The starting design was a 66-residue minibinder that laid its first helix along the N-terminal helix of YabA, a replication initiation control protein from Bacillales. A short loop and a second helix added contacts alongside.

Target sequence: MDKLELFKQFEQLEERLGIAFEHLGALKTELVRLLEENHQLTDENRQLREMLKQQASPETEHQEKKATPAIGEGHDNLARLYNEGFHICNIYYGHLRNEGDCLFCLSFLNK

Starting binder: SPNGPESGMERLLRAIQSMEDKIKTSLPLIKTAKTILLEADDDDDEAIIRAAKILKTIIIILLSSN

Computed backbone of the complex, before any changes:
Amino acid sequence: MDKLELFKQFEQLEERLGIAFEHLGALKTELVRLLEENHQLTDENRQLREMLKQQASPETEHQEKKATPAIGEGHDNLARLYNEGFHICNIYYGHLRNEGDCLFCLSFLNK
Amino acid sequence: SPNGPESGMERLLRAIQSMEDKIKTSLPLIKTAKTILLEADDDDDEAIIRAAKILKTIIIILLSSN
């Protein structure tokens, strides 16, 4: 293989790696989007379950408690769940963590 | 810092990011090898040897587990 042919082989390698890089980026973008959608749906499901649980609570004095839709308050609740040993990431939301910290959970909590 | 085992999805995201980084590191090396070969005389065996060493480095980067 002469010098020119070796140069052309490096050109082909560069092109193939560029294509692979584009595909990896697209895959990463789709994966992150799916994780975010799962998290959103899980949060909505949890909120609906909490509302049904309060409707099913007989003789509670909390019918008139004010809903405080503060983003910080919702974040604090998720931090409590994590500290109690549960996943809060979209991947395993609500499941008990078996083996320590989870990077997705911690990234969501910004830690 | 997170010290627990990773979930399967976390491993996939990290593997994708790692491969993206490896490709980004490899592309300048490819450009360097192309330049060496383009500027060398036809009888310059040292240029071919240098390009081969760069290729070996690229292979190590792309296949490494870090």

Binder M9, L13, I16, I23, I30 and L37 followed a hydrophobic stripe running from target L35 back to L6, with salt bridges to target K28, E14 and K3 at its edges. All structures and outcomes here were computed, and none was confirmed by experiment. Residues belong to the binder unless marked as the target's.

Trial 1, M9L+I23L, was a predicted step back from the reference, at that point the starting design. Both first-helix positions kept their partners: target L31 and L35 for L9, and target L17, A20 and F21 for L23. However, the pose shifted, and E20 lost its contact with target L24 and its hydrogen bond to the target G25 backbone. Side-chain shape may have mattered even in these conservative swaps.

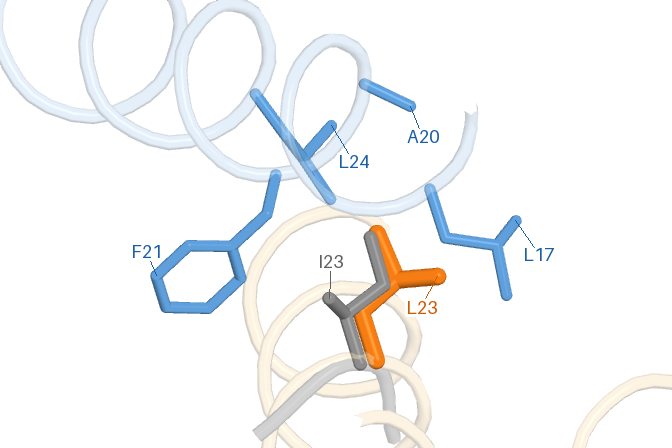
I23L near target L17, A20, F21 and L24, with the old binder laid onto the new pose (old side chain gray, new orange, target residues blue). The close-ups each come from a single predicted structure, whose polar contacts are dashed; only those that persist from model to model count as bonds in the text.

In trial 2, the prediction placed I23W+L27K below the reference. W23 still reached target L17 and F21 but traded A20 for G18, while K27 gave up the leucine's contact with target E14. The indole may have been too bulky, or the lysine too polar for the middle of the interface.

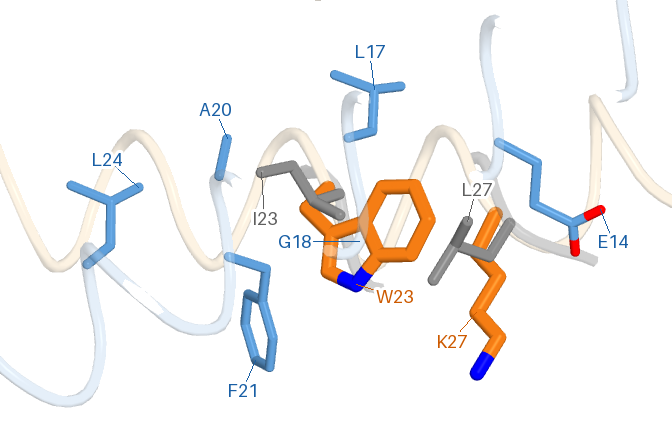
I23W and L27K beside target E14, L17, G18, A20 and F21.

For trial 3, the modeled complex suggested that I16D+L38I greatly loosened binding. The variant could not be placed reliably, so its contacts were unknown. I16 had nestled against target L24, L27 and K28, whereas L38 only grazed target K3 and F7. A charge forced against leucines was the likelier cause, though neither edit was tested alone.

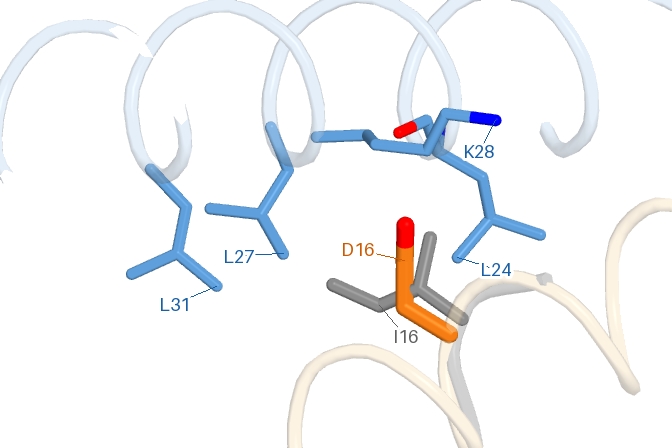
I16D near target L24, L27, K28 and L31, with the variant laid onto the earlier pose.

The L62I+S64N variant of trial 4 was predicted to bind about as tightly as the reference. On the second helix, I62 met target L17 as the leucine had, and position 64 in the tail stayed clear of the target.

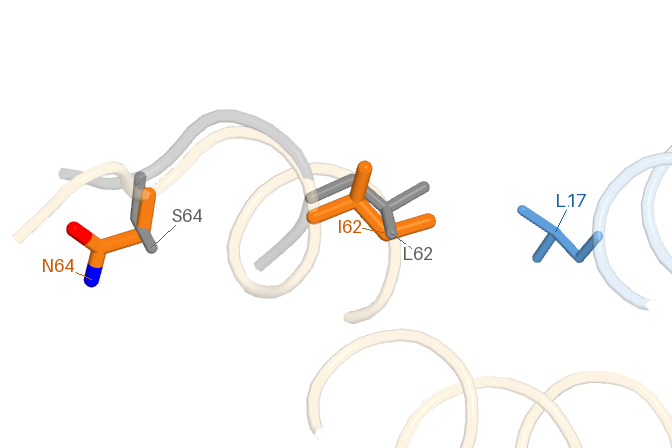
L62I and S64N, shown with target L17.

When trial 5 introduced E10R+D41G, the computed verdict was an improvement, and both edits were carried into the new reference. R10 brushed target L35, where the glutamate had made no lasting contact, and loop position 41 remained only marginally in touch with target K3. Such faint contacts did not explain the gain.

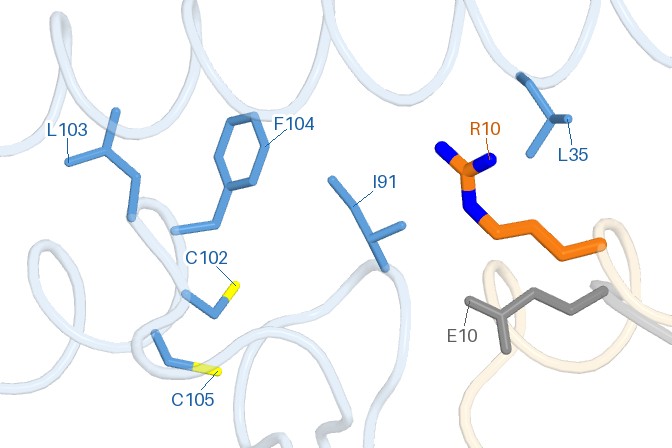
E10R with target L35, I91 and C102 through C105.

In trial 6, the predicted consequence of I16F+L27E was a loss. F16 kept the isoleucine's partners, target L24, L27 and K28, but E27 lost touch with target E14. Both charged replacements at 27 had now shed that contact, suggesting a preference for a nonpolar residue, though the larger ring at 16 could also have contributed.

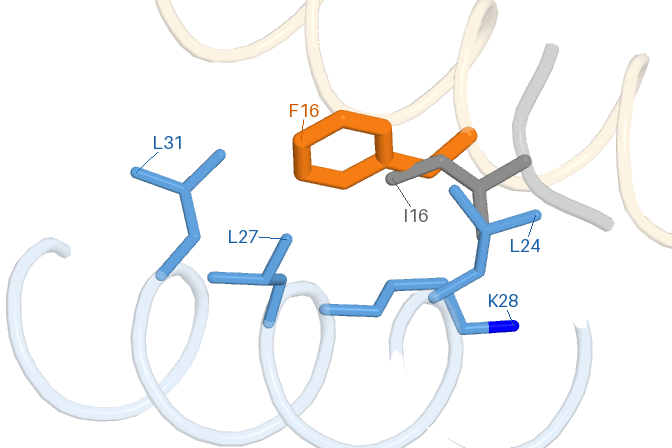
I16F against target L24, L27, K28 and L31.

Trial 7, K34A+A40E, came out as a predicted regression. K34 had lain across target F7, F10 and E11 and formed a salt bridge with target E14; alanine reached only F7. In the loop, residue 40 lost its backbone hydrogen bond to target K3, and D42 lost its salt bridge to the same lysine. Weakening either polar anchor could have been costly.

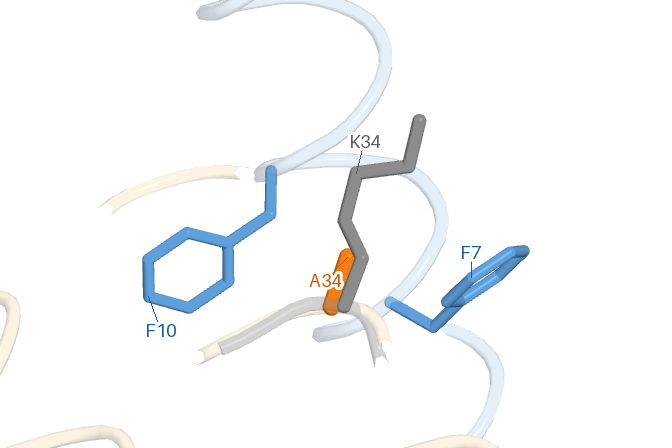
K34A near target F7 and F10, with the old binder laid onto the new pose.

Trial 8 put E6I+K31Q roughly level with the reference in predicted binding. Near the start of the first helix, I6 settled against target L35 and N38, where glutamate had only skimmed L35. Q31 replaced the salt bridge to target E14 with a hydrogen bond, so a neutral donor seemed adequate, unless the two effects cancelled.

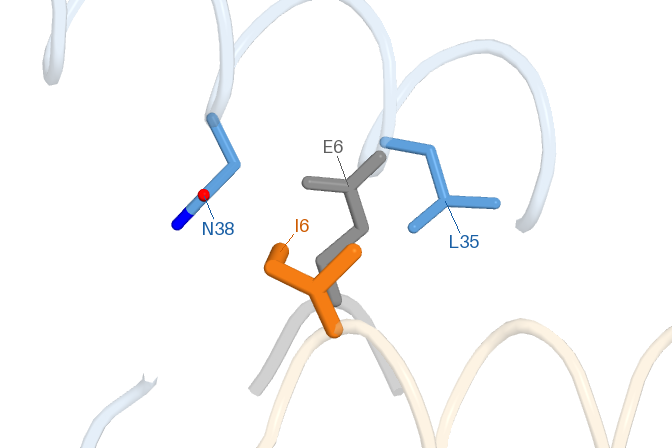
E6I beside target L35 and N38, with the old binder laid onto the new pose.

In trial 9, modeling indicated that M19Y+A40S left binding essentially unchanged. Y19 made less contact with target L24 than methionine had. S40 kept the backbone hydrogen bond to target K3 and added another hydrogen bond, and the G41 backbone joined in, perhaps offsetting the loss of the D42 salt bridge.

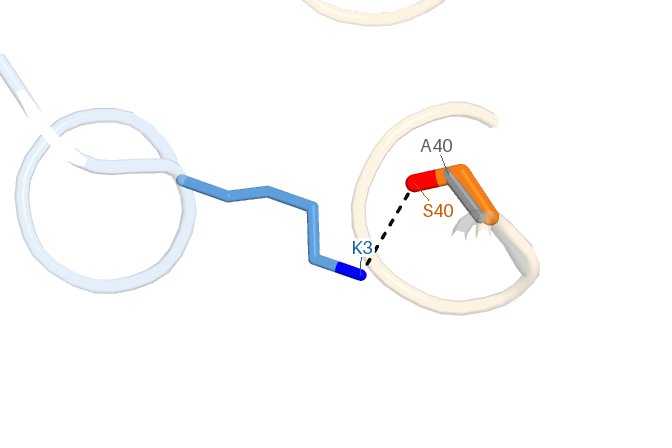
A40S beside target K3, with the old binder laid onto the new pose.

The E20M+S65P variant of trial 10 was expected to bind more tightly and became the reference. E20 had formed a salt bridge with target K28 and a hydrogen bond to the target G25 backbone while lying against target F21 and L24. M20 gave up those polar bonds and covered F21, L24 and G25, plausibly a better match for this greasy patch. Neither serine nor proline at 65 engaged the target, but that edit's share was not isolated.

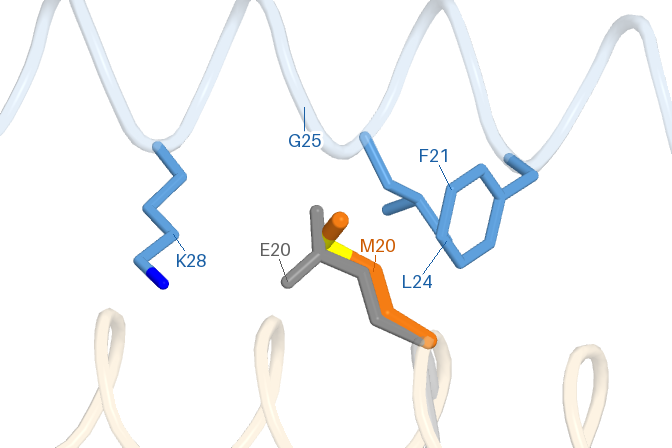
E20M among target F21, L24, G25 and K28.

With L13Y+L37V in trial 11, the prediction was no real change. Toward opposite ends of the first helix, Y13 retained target K28, L31 and V32, and V37 retained target K3, L6, F7 and F10. Both sites appeared to tolerate a change in size.

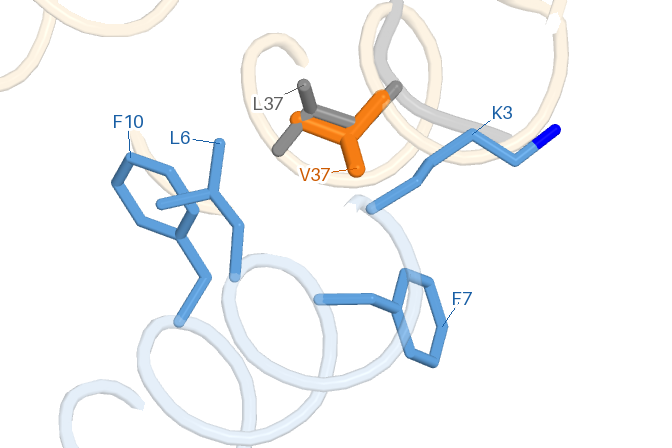
L37V with target K3, L6, F7 and F10, the old binder laid onto the new pose.

The computed effect of M20I+L55V in trial 12 was weaker binding. I20 stayed against target F21 and L24 but swapped G25 for K28. V55, on the second helix, still touched target F10. Either shorter, beta-branched side chain might have fitted less snugly, but the contacts could not say which.

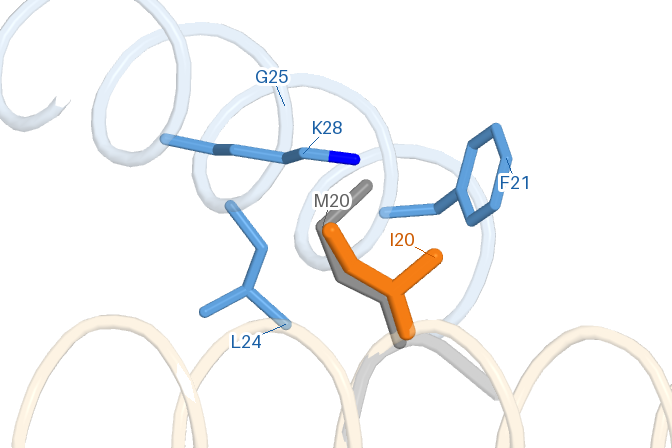
M20I near target F21, L24, G25 and K28, with the old binder laid onto the new pose.

Trial 13, D42Q+A51Y, was a predicted setback. Position 42 had only slight contact with target K3 either way. On the second helix, A51 had tucked against target F10, whereas Y51 met target L6 instead. M9 also lost target L31 and L62 lost target L17, as though the large ring had nudged the binder out of place.

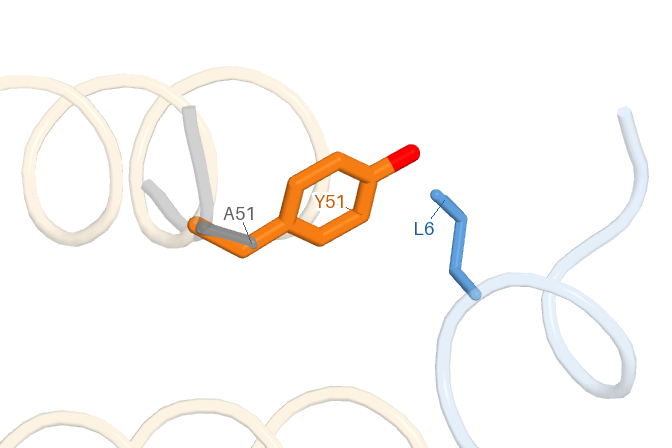
A51Y beside target L6, with the old binder laid onto the new pose.

In trial 14, K34I+I48Y fell below the reference in modeled binding. I34 preserved the contacts with target F7, F10 and E11 but could not form the salt bridge to target E14. Y48 engaged target K3 and L6 and hydrogen-bonded to the K3 backbone, where isoleucine had only brushed target M1 and L6. Both replacements of K34 had thus accompanied losses, hinting that its charge mattered.

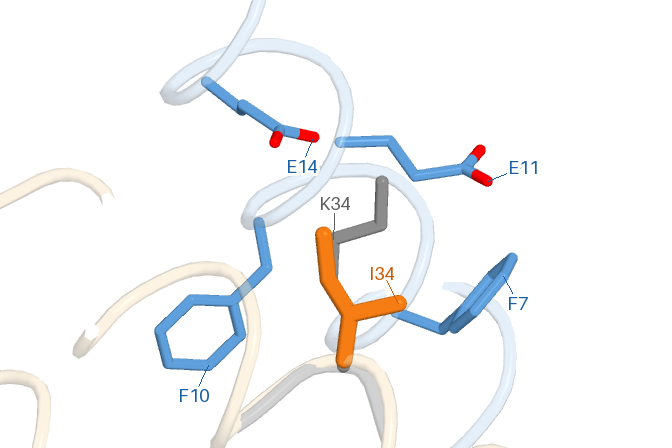
K34I with target F7, F10, E11 and E14, the old binder laid onto the new pose.

For trial 15, the model suggested that E6A+Q17S made little difference to binding. A6 had a lighter contact with target L35 than the glutamate, while S17 kept the hydrogen bond to target K28, which apparently did not require a long side chain.

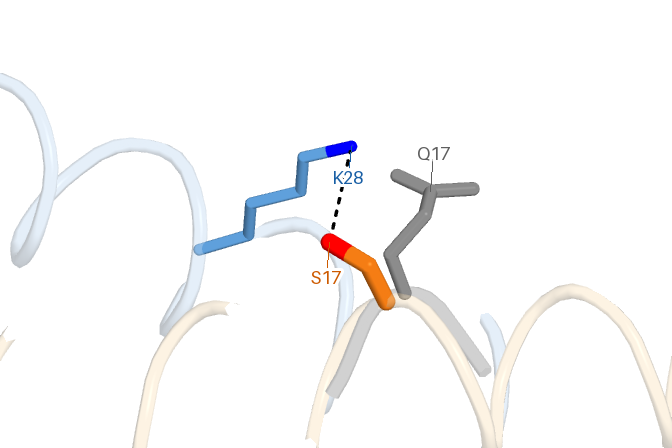
Q17S beside target K28.

The L27M+A33G variant of trial 16 was predicted to bind more tightly, and it took over as the reference. Position 27 moved its contact from target E14 to L17, a natural partner for a flexible, nonpolar methionine. G33 retained only a trace of alanine's contact with target F10, but the L37 backbone gained a hydrogen bond to target K3, and I48 met that lysine too. Either edit could have helped the binder settle.

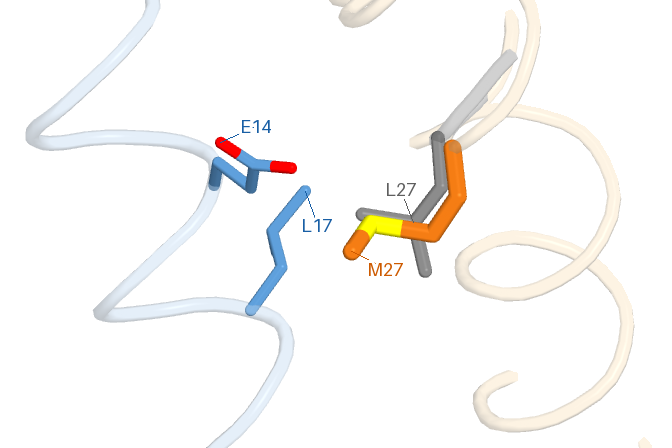
L27M beside target E14 and L17.

When trial 17 brought in M20I+L29I, predicted binding stayed about the same. I20 again touched target F21, L24 and K28, and position 29 lost a marginal contact with target F10. This cast suspicion on L55V for the loss in trial 12, although the reference had changed in between.

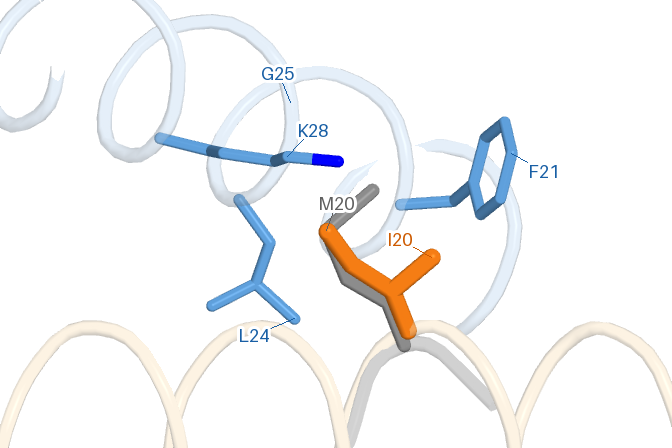
M20I among target F21, L24, G25 and K28.

In trial 18, E6L+L62F had no clear computed effect. L6 reached target N38 rather than grazing L35, and F62 held the contact with target L17. Elsewhere, I58 gained target L13 while L55 lost target F10, possibly an even trade.

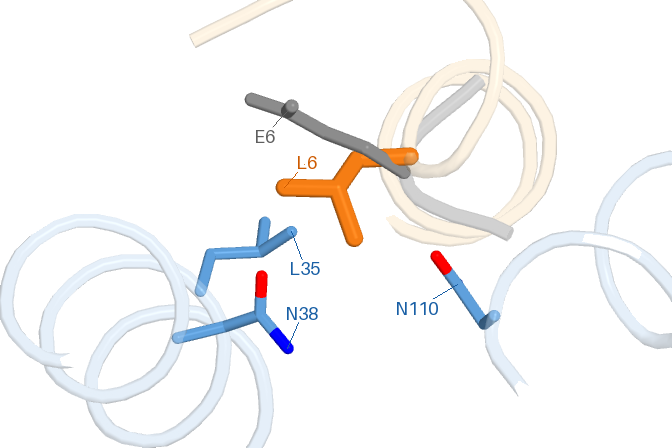
E6L with target L35, N38 and N110, the old binder laid onto the new pose.

The best design overall came from trial 16 and carried E10R+E20M+L27M+A33G+D41G+S65P. It was predicted to bind far better than the start, with a confidently modeled interface.

Final binder: SPNGPESGMRRLLRAIQSMMDKIKTSMPLIKTGKTILLEAGDDDDEAIIRAAKILKTIIIILLSPN

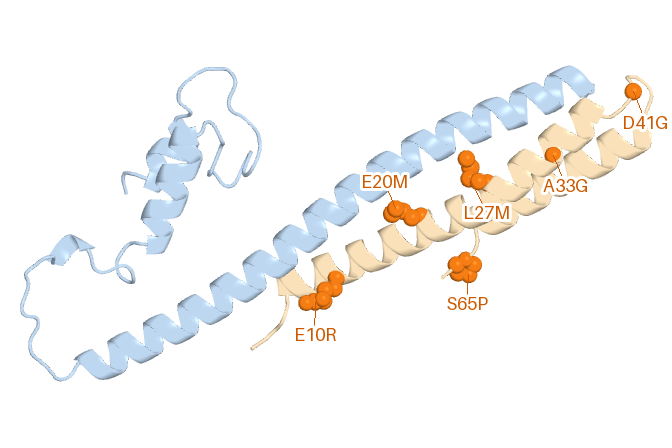
The whole final complex, with the target pale blue, the binder pale orange and the side chains that differ from the start as orange spheres.

Against this target, the predictions favored continuous nonpolar cover of the N-terminal helix. That meant hydrophobic residues at 9, 12 and 13 around target L31, isoleucine at 16 and 23, methionine (or isoleucine) at 20 over target F21 and L24, and methionine at 27 against target L17. I30, L37, a small residue at 51 and leucine at 55 enclosed target F10.

At the edges, they favored lysine at 34 for target E14, hydrogen-bonding side chains at 17 and 31, and a loop able to bond with target K3. Positions 6 and 62 were comparatively forgiving. Since edits always came in pairs, the warnings remained inferences: avoid charges at 16 and 27, large rings at 23 and 51, and loss of the K34 salt bridge.